# Side-chain swaps in a minibinder against a RelE/ParE family toxin

The target was a type II toxin-antitoxin system RelE/ParE family toxin from Nocardioidaceae.

Target sequence: MSVDLTEAVDYYRSIDADLPMRFADSYAQAVQQVWAHPTAIAEYLPGWRRVLLRTFPYLLVYAVDDEQIHVVGLFHTRRNPEFIKQTVGSRGDR

Starting binder sequence: MFKFDKEFLEELLRLAESGNPKEAFLEFVASFLMYIAEKKEKKGDDEEEFEEFGITLPKPRKGQSDEELFALIFRELLKNAERFLEEEEEE

Co-folded model of the target and the binder:
Amino acid sequence: MSVDLTEAVDYYRSIDADLPMRFADSYAQAVQQVWAHPTAIAEYLPGWRRVLLRTFPYLLVYAVDDEQIHVVGLFHTRRNPEFIKQTVGSRGDR
Amino acid sequence: MFKFDKEFLEELLRLAESGNPKEAFLEFVASFLMYIAEKKEKKGDDEEEFEEFGITLPKPRKGQSDEELFALIFRELLKNAERFLEEEEEE
């Protein structure tokens, strides 16, 4: 799980105790979308794609190669693109 | 409140194996997020103790179901969570 998921839980827990499950469901929907159509969404950084979660301001960041889909994590939509680039570079094998 | 431990993970594994892998995934994600938030709150602003988990999935084959997808995801997450919990049980 991403560090950015921890920030999401802190925020939603302060509002409503049921929000973690709704967040998890929104995350599941995003993963289903990506898995069903891995290359439908254009790259936003070289080699990396993103999809916006429904109802939450978070982006699922992932890469697609010949055989696999590599999900890096979730990032708040206000995150600086350079932060996201640094994060994905530190985790991925190139 | 629940306890995020090996017994809980084993219960989720049984749920996934009984044909409910999406439910197991949802419970895992929600529970892990609450667990991490609770630990971060107690330790203040020490984010370096919460490592991010990468998930690697095979591309779908024709006819693969969402149940198979969530079973694959859950197995990846379970391995990472078990390692995380074993580290916490050290003396």

All structures and effects on binding described here were predicted by computation, and none was measured.

## 1. Ile55→Gln

For Ile55→Gln, the takeaway was a large drop in predicted binding. Ile55, in the binder's strand, had rested against target Val71 and paired with it through a backbone hydrogen bond. The variant could not be placed reliably on the target, plausibly because a polar amide suits this nonpolar spot poorly. The starting design remained the incumbent.

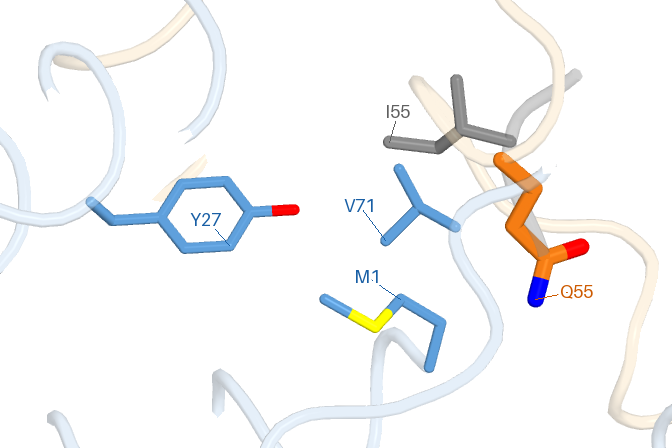
Ile55→Gln beside target Met1, Tyr27 and Val71, with the old side chain in gray, the new one in orange and target residues in blue. In every panel, a dashed line is a polar contact in that particular model; some don't hold up in repeat predictions, and the text doesn't count them.

## 2. Leu26→Ile

With Leu26→Ile, the binder was predicted to bind about equally well. From the second helix, isoleucine kept leucine's contacts with target Met21, Ala24 and Asp25 and also reached Ala28. Either hydrophobic isomer apparently fitted this helical face, and the swap was not kept.

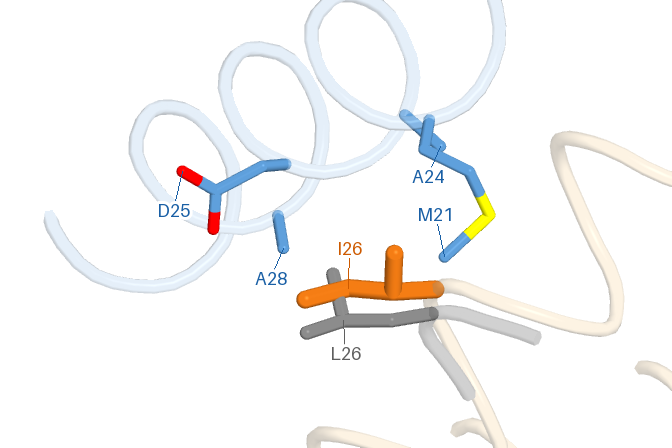
Leu26→Ile with target Met21, Ala24, Asp25 and Ala28.

## 3. Leu57→Val

Upon Leu57→Val, the complex was predicted to form more readily. The strand residue kept its backbone hydrogen bond to target Ile69 but no longer touched Trp35. The binder also shifted, and its Glu52 lost a salt bridge to target Arg91. These losses did not explain the gain, though valine's preference for strands may have contributed. This variant became the incumbent.

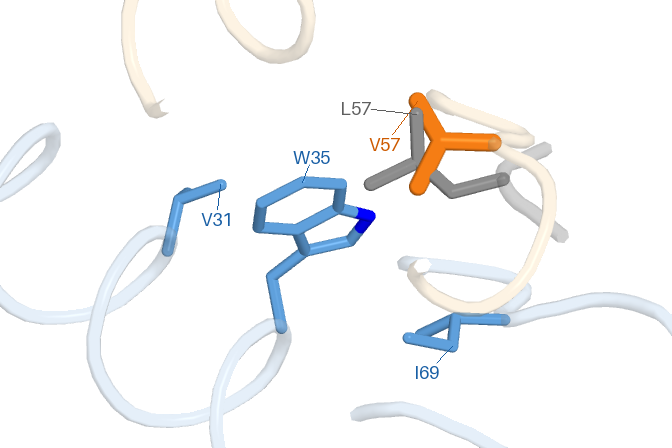
Leu57→Val with target Val31, Trp35 and Ile69.

## 4. Ile55→Gln

When Ile55→Gln was introduced on the Val57 background, the computed verdict was severe impairment. Isoleucine had still been paired with and packed against target Val71, whereas glutamine again left the binding mode uncertain. The repeat strengthened the inference that this position needed a nonpolar side chain. The swap was discarded.

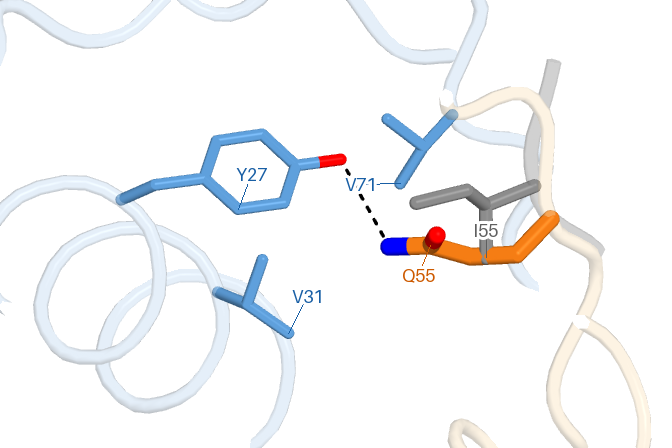
Ile55→Gln with target Tyr27, Val31 and Val71.

## 5. Glu11→Ile

Glu11→Ile came out level with the incumbent in predicted binding. Glutamate in the first helix had touched target Leu5, while isoleucine made no lasting contact. That contact seemed dispensable, and the incumbent was unchanged.

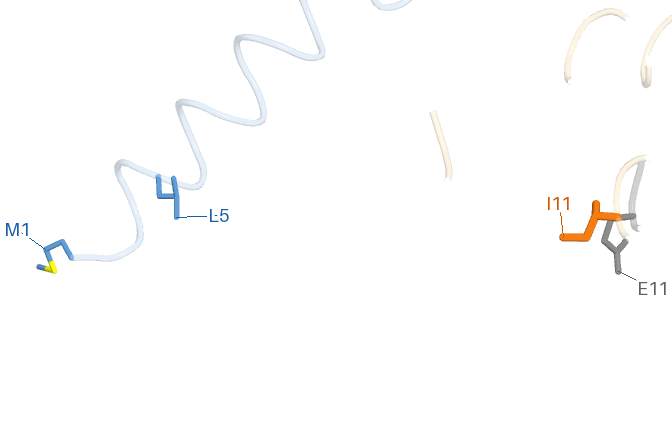
Glu11→Ile with target Met1 and Leu5.

## 6. Lys59→Asn

The takeaway for Lys59→Asn was that predicted binding held steady. Lysine, in the loop after the strand, had lain along target Val64 and Asp66 through Gln68, hydrogen bonding to the backbones of Asp65 and Glu67. The shorter asparagine covered less surface but kept those bonds and added one to the Asp66 backbone. Hydrogen bonding thus seemed to matter more than positive charge. Lysine was retained.

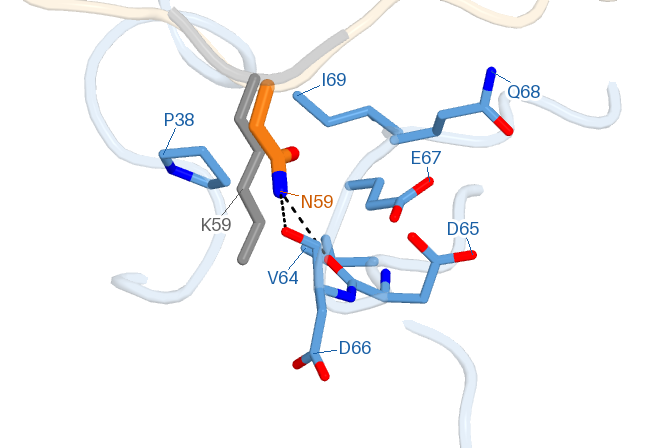
Lys59→Asn with target Pro38 and Val64 through Ile69.

## 7. Ile55→Phe

With Ile55→Phe, the binder was predicted to bind the target better. Phenylalanine preserved the backbone pairing and packing with target Val71 and extended to Val31 on the target's helix. Binder Val57 gained contact with target Trp35, while binder Pro58 lost its hydrogen bond to that residue. The larger ring probably filled a nonpolar space between strand and helix, consistent with the poor showing of glutamine. The swap was carried forward.

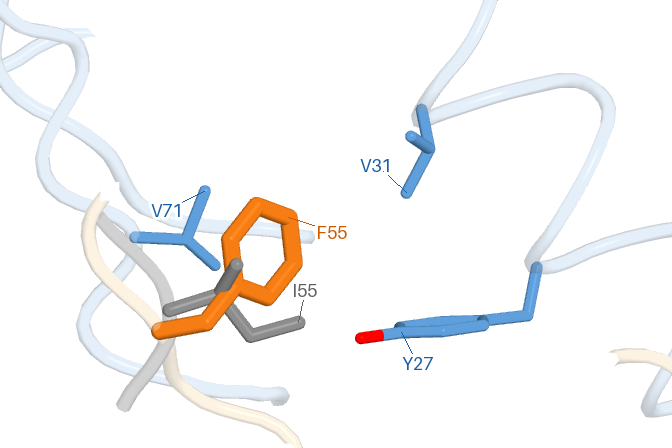
Ile55→Phe with target Tyr27, Val31 and Val71.

## 8. Phe53→Tyr

Upon Phe53→Tyr, the modelled complex formed less readily. Phe53, in the loop before the strand, had nestled among target Phe23, Tyr27 and Leu74, with its backbone hydrogen bonded to Tyr27. Tyrosine only grazed Tyr27 and Val72, the binder moved, and binder Val29 lost contact with target Phe23. The hydrophobic pocket probably could not accommodate the added hydroxyl. Phenylalanine stayed.

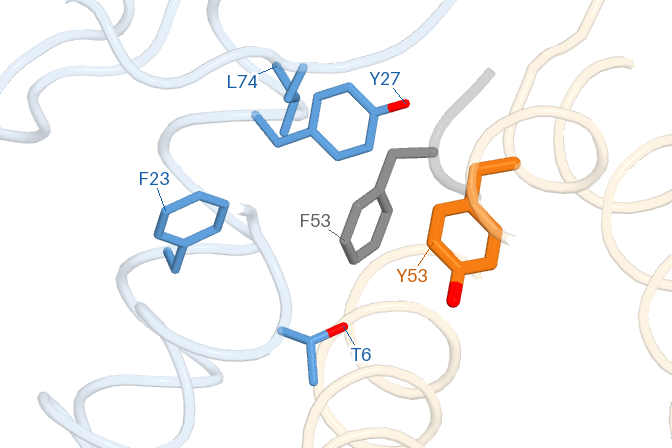
Phe53→Tyr with target Thr6, Phe23, Tyr27 and Leu74.

## 9. Glu49→Asp

For Glu49→Asp, the predicted verdict was no change. The loop glutamate had touched target Phe75 and Phe83. Aspartate kept Phe75, formed a salt bridge with Arg79 and hydrogen bonded to the His76 backbone. However, neighbouring binder Glu48 lost its own contacts with His76 and Arg79, so the gains may simply have replaced existing interactions. The swap was not adopted here.

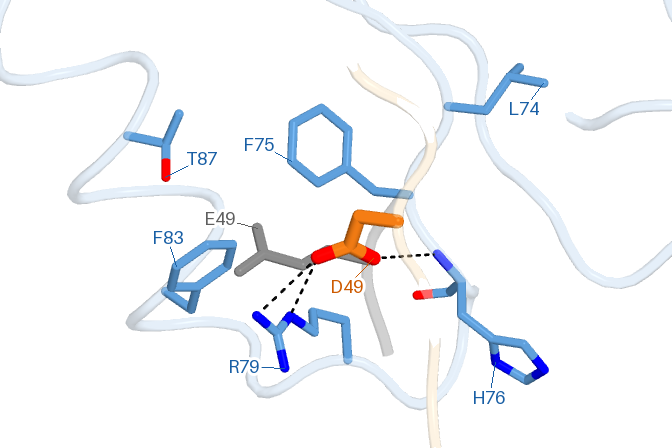
Glu49→Asp with target Leu74, Phe75, His76, Arg79, Phe83 and Thr87.

## 10. Lys22→Arg

Lys22→Arg was computed to finish even with the incumbent. Lysine in the second helix had only brushed target Gln32, whereas arginine formed a salt bridge with Asp25. Charge pairs at the edge of an interface compete with water, which may be why this one added nothing evident. The swap was set aside.

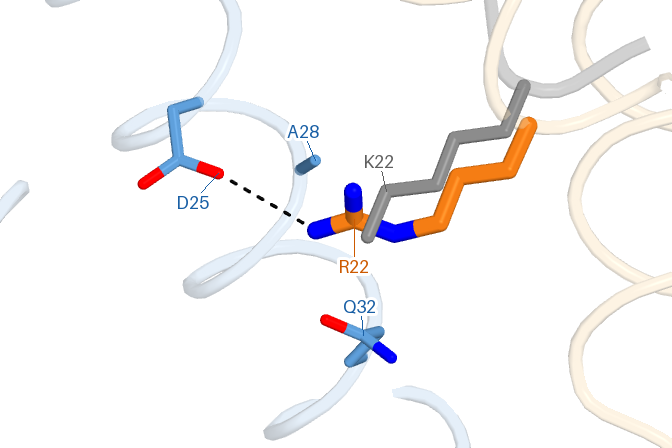
Lys22→Arg with target Asp25, Ala28 and Gln32.

## 11. Glu47→Ile

For Glu47→Ile, the takeaway was steady predicted binding. Both loop residues hydrogen bonded to target Tyr58 through their backbone, an interaction that needs no particular side chain. The incumbent stood.

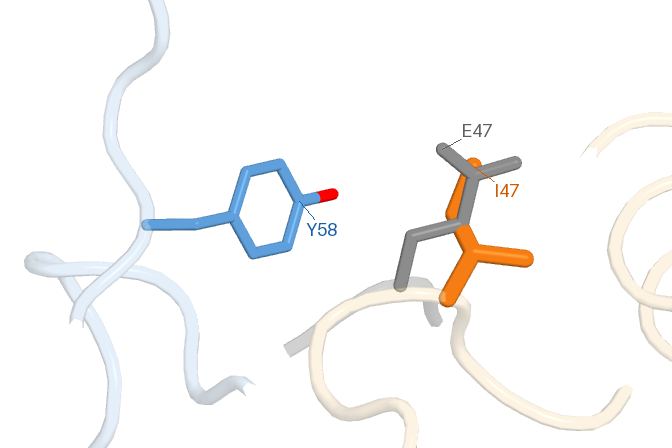
Glu47→Ile with target Tyr58.

## 12. Leu15→Met, Ala30→Lys, Tyr35→Met and Phe70→His

With Leu15→Met, Ala30→Lys, Tyr35→Met and Phe70→His made together, the binder was predicted to bind far worse. These were all helical positions. Leu15 had touched target Leu5, Ala30 had sat against Pro20 and Met21, and Phe70 had covered Ala28 and Gln32, while Tyr35 had no stable contact.

No dependable arrangement emerged for the variant. A long, charged lysine in alanine's place and a polar histidine in phenylalanine's were plausible causes, but neither was tested alone. None of the swaps was kept.

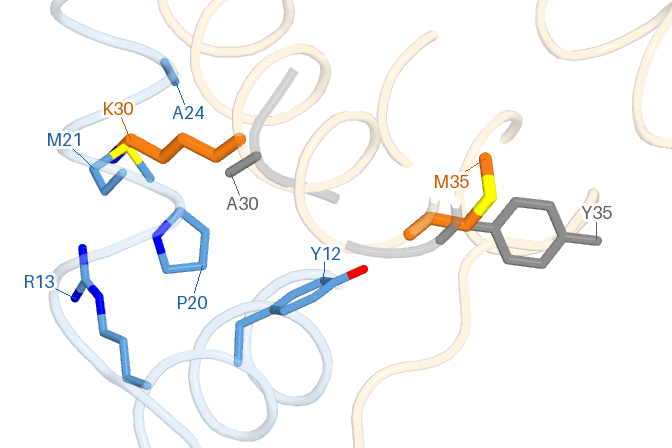
Ala30→Lys and Tyr35→Met, laid onto the earlier design's pose, with target Tyr12, Arg13, Pro20, Met21 and Ala24.

## 13. Ala37→Met, Asp45→Glu, Glu49→Asp and Pro60→Lys

Upon Ala37→Met, Asp45→Glu, Glu49→Asp and Pro60→Lys, the complex was predicted to form more readily. Helix position 37 and loop position 45 made no sustained target contact before or after, and loop Lys60 lay against target Trp35 as proline had. Asp49 again engaged target Arg79 and the His76 backbone. Binder Pro58 recovered its hydrogen bond to Trp35, while Val57 lost contact with it.

Glu49→Asp alone had been neutral and the others were never isolated, so no single swap could be credited. All four entered the new incumbent.

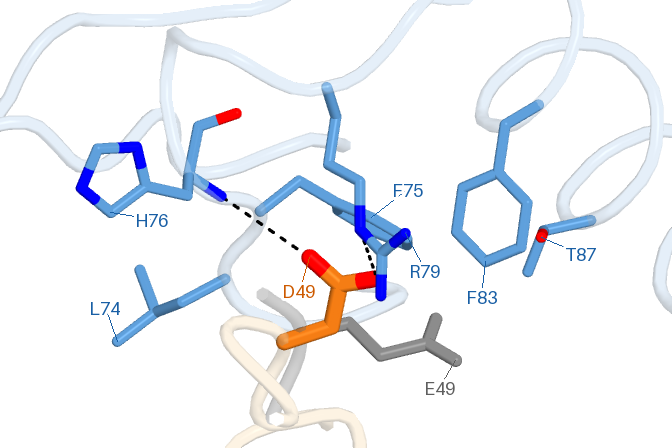
Glu49→Asp with target Leu74, Phe75, His76, Arg79, Phe83 and Thr87.

## 14. Lys22→Arg

When Lys22→Arg was introduced on this background, the computed verdict was no change. Lysine had no persistent target contact, and arginine merely skimmed Gln32 without the earlier salt bridge to Asp25. The position appeared peripheral, and lysine remained.

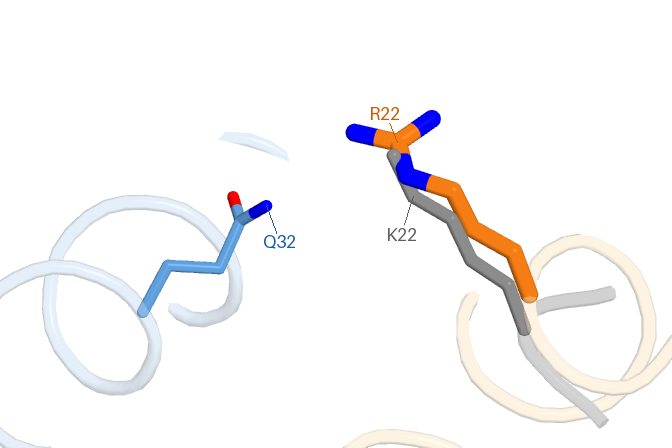
Lys22→Arg with target Gln32.

## 15. Glu47→Ile

Retested, Glu47→Ile was predicted to come out level with the incumbent. Glutamate had lightly touched target Arg79. Isoleucine packed against Leu5 and Thr6 and made a backbone hydrogen bond to Tyr58, and binder Phe50 also reached Leu5. The richer contacts did not account for the flat result, and the swap was not kept.

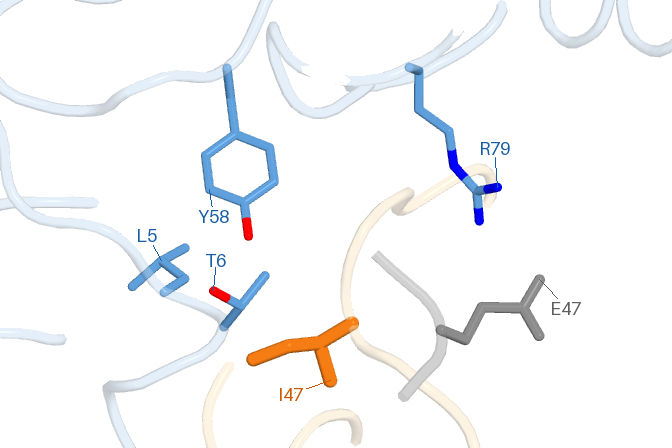
Glu47→Ile with target Leu5, Thr6, Tyr58 and Arg79.

## 16. Asp49→Ser

The takeaway for Asp49→Ser was that modelled binding held steady. Serine kept the contact with target Phe75 but gave up the Arg79 salt bridge and the hydrogen bond to His76. Together with the neutral Glu49→Asp result, this suggested that those polar interactions contributed little overall. Aspartate stayed in place.

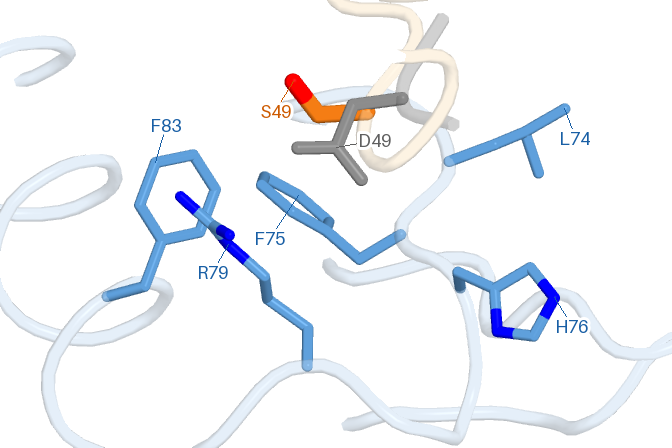
Asp49→Ser with target Leu74, Phe75, His76, Arg79 and Phe83.

## 17. Leu77→Ile

With Leu77→Ile, the binder was expected to bind the target worse. Leucine in the third helix had made only glancing contact with target Tyr27, and isoleucine packed more fully against it. Although other contacts also appeared, binder Phe53 lost target Leu74. Isoleucine branches close to the backbone and may have disturbed the helix or the nearby seating of Phe53. The swap was rejected.

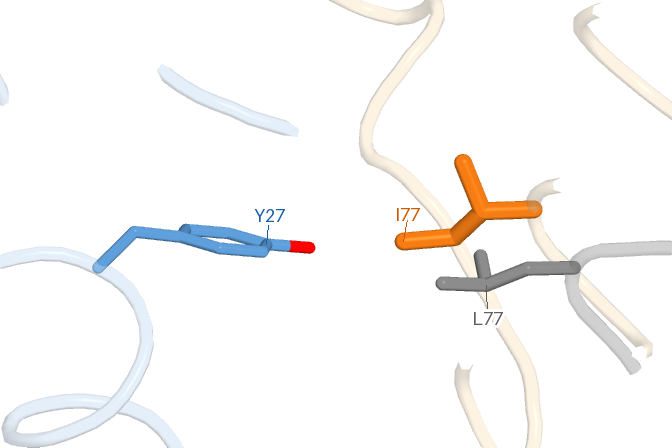
Leu77→Ile with target Tyr27.

## 18. Asp49→Glu, Phe50→Glu, Glu51→Leu and Phe53→Ser

Upon Asp49→Glu, Phe50→Glu, Glu51→Leu and Phe53→Ser, the modelled complex formed far less readily. Phe50 had packed against target Tyr58 and Leu74 and paired with the Leu74 backbone, while Phe53 had occupied the pocket of Phe23, Tyr27 and Leu74. Their polar replacements made only faint contacts, and the binder shifted. Glu49 held no steady contact, and position 51 remained loosely engaged.

Losing both aromatic rings from this loop was the likeliest cause, particularly as glutamate at 49 had been tolerated before, but the swaps were not separated. The incumbent was retained.

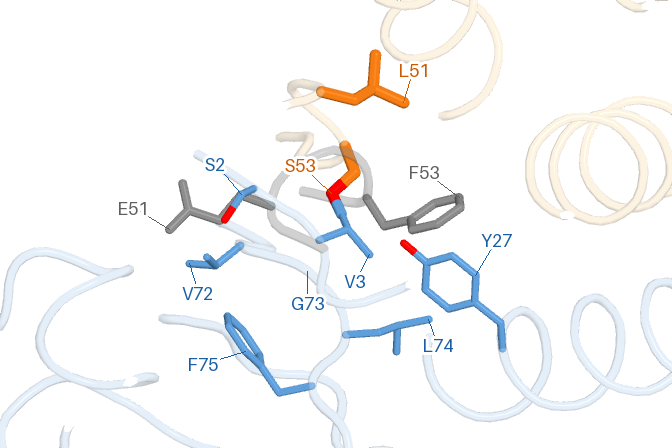
Phe53→Ser and Glu51→Leu with target Ser2, Val3, Tyr27 and Val72 through Phe75.

## 19. Asp66→Asn

For Asp66→Asn, the predicted verdict was no change. Aspartate in the third helix had both touched and hydrogen bonded to target Gln32, and asparagine kept only the packing. Neither the charge nor that bond seemed essential, and the swap was not adopted.

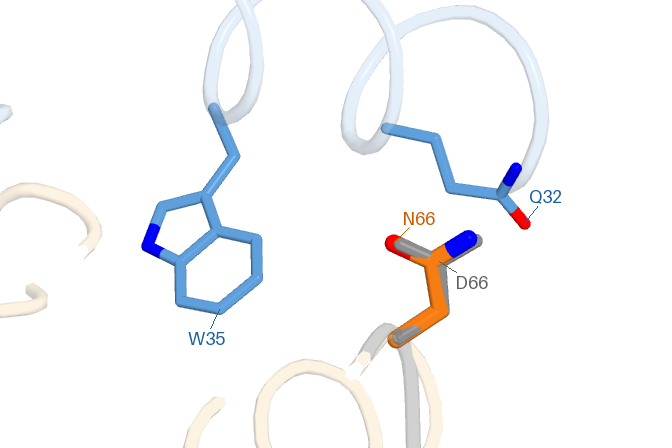
Asp66→Asn with target Gln32 and Trp35.

## The best design and what the target favors

The best design was variant 13, which carried Ala37→Met, Asp45→Glu, Glu49→Asp, Ile55→Phe, Leu57→Val and Pro60→Lys. It was predicted to bind far better than the starting design, with a confidently modelled interface.

Final binder sequence: MFKFDKEFLEELLRLAESGNPKEAFLEFVASFLMYIMEKKEKKGEDEEDFEEFGFTVPKKRKGQSDEELFALIFRELLKNAERFLEEEEEE

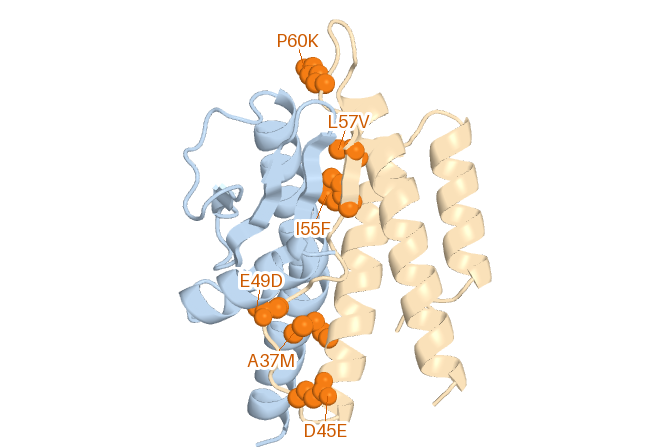
The whole final complex, with the target in pale blue, the binder in pale orange and side chains that differ from the start as orange spheres.

The predictions favored a binder strand paired with target Ile69 and Val71, carrying valine at 57 and a large nonpolar ring at 55 to reach both Val71 and Val31. In the preceding loop, they favored phenylalanine at 53 for the pocket of target Phe23, Tyr27 and Leu74. Binder Phe50 also covered Leu74 and Tyr58, although it was never changed alone.

Nonpolar helical residues completed the modelled interface. Binder Phe25, Leu26, Val29, Ala30, Leu33 and Met34 faced the target helix from Pro20 to Ala28, and binder Leu69, Phe70 and Ile73 covered it from Ala28 to Trp35. Most were not tested individually. Binder positions 11, 22, 47, 49, 59 and 66 tolerated the single swaps tried, and new salt bridges alone brought no predicted benefit.

The predictions argued against glutamine at 55, tyrosine at 53 and isoleucine at 77. On the weaker evidence of combined swaps, they also disfavored polar or charged residues at 30, 50, 53 and 70, where the target appeared to want close nonpolar packing.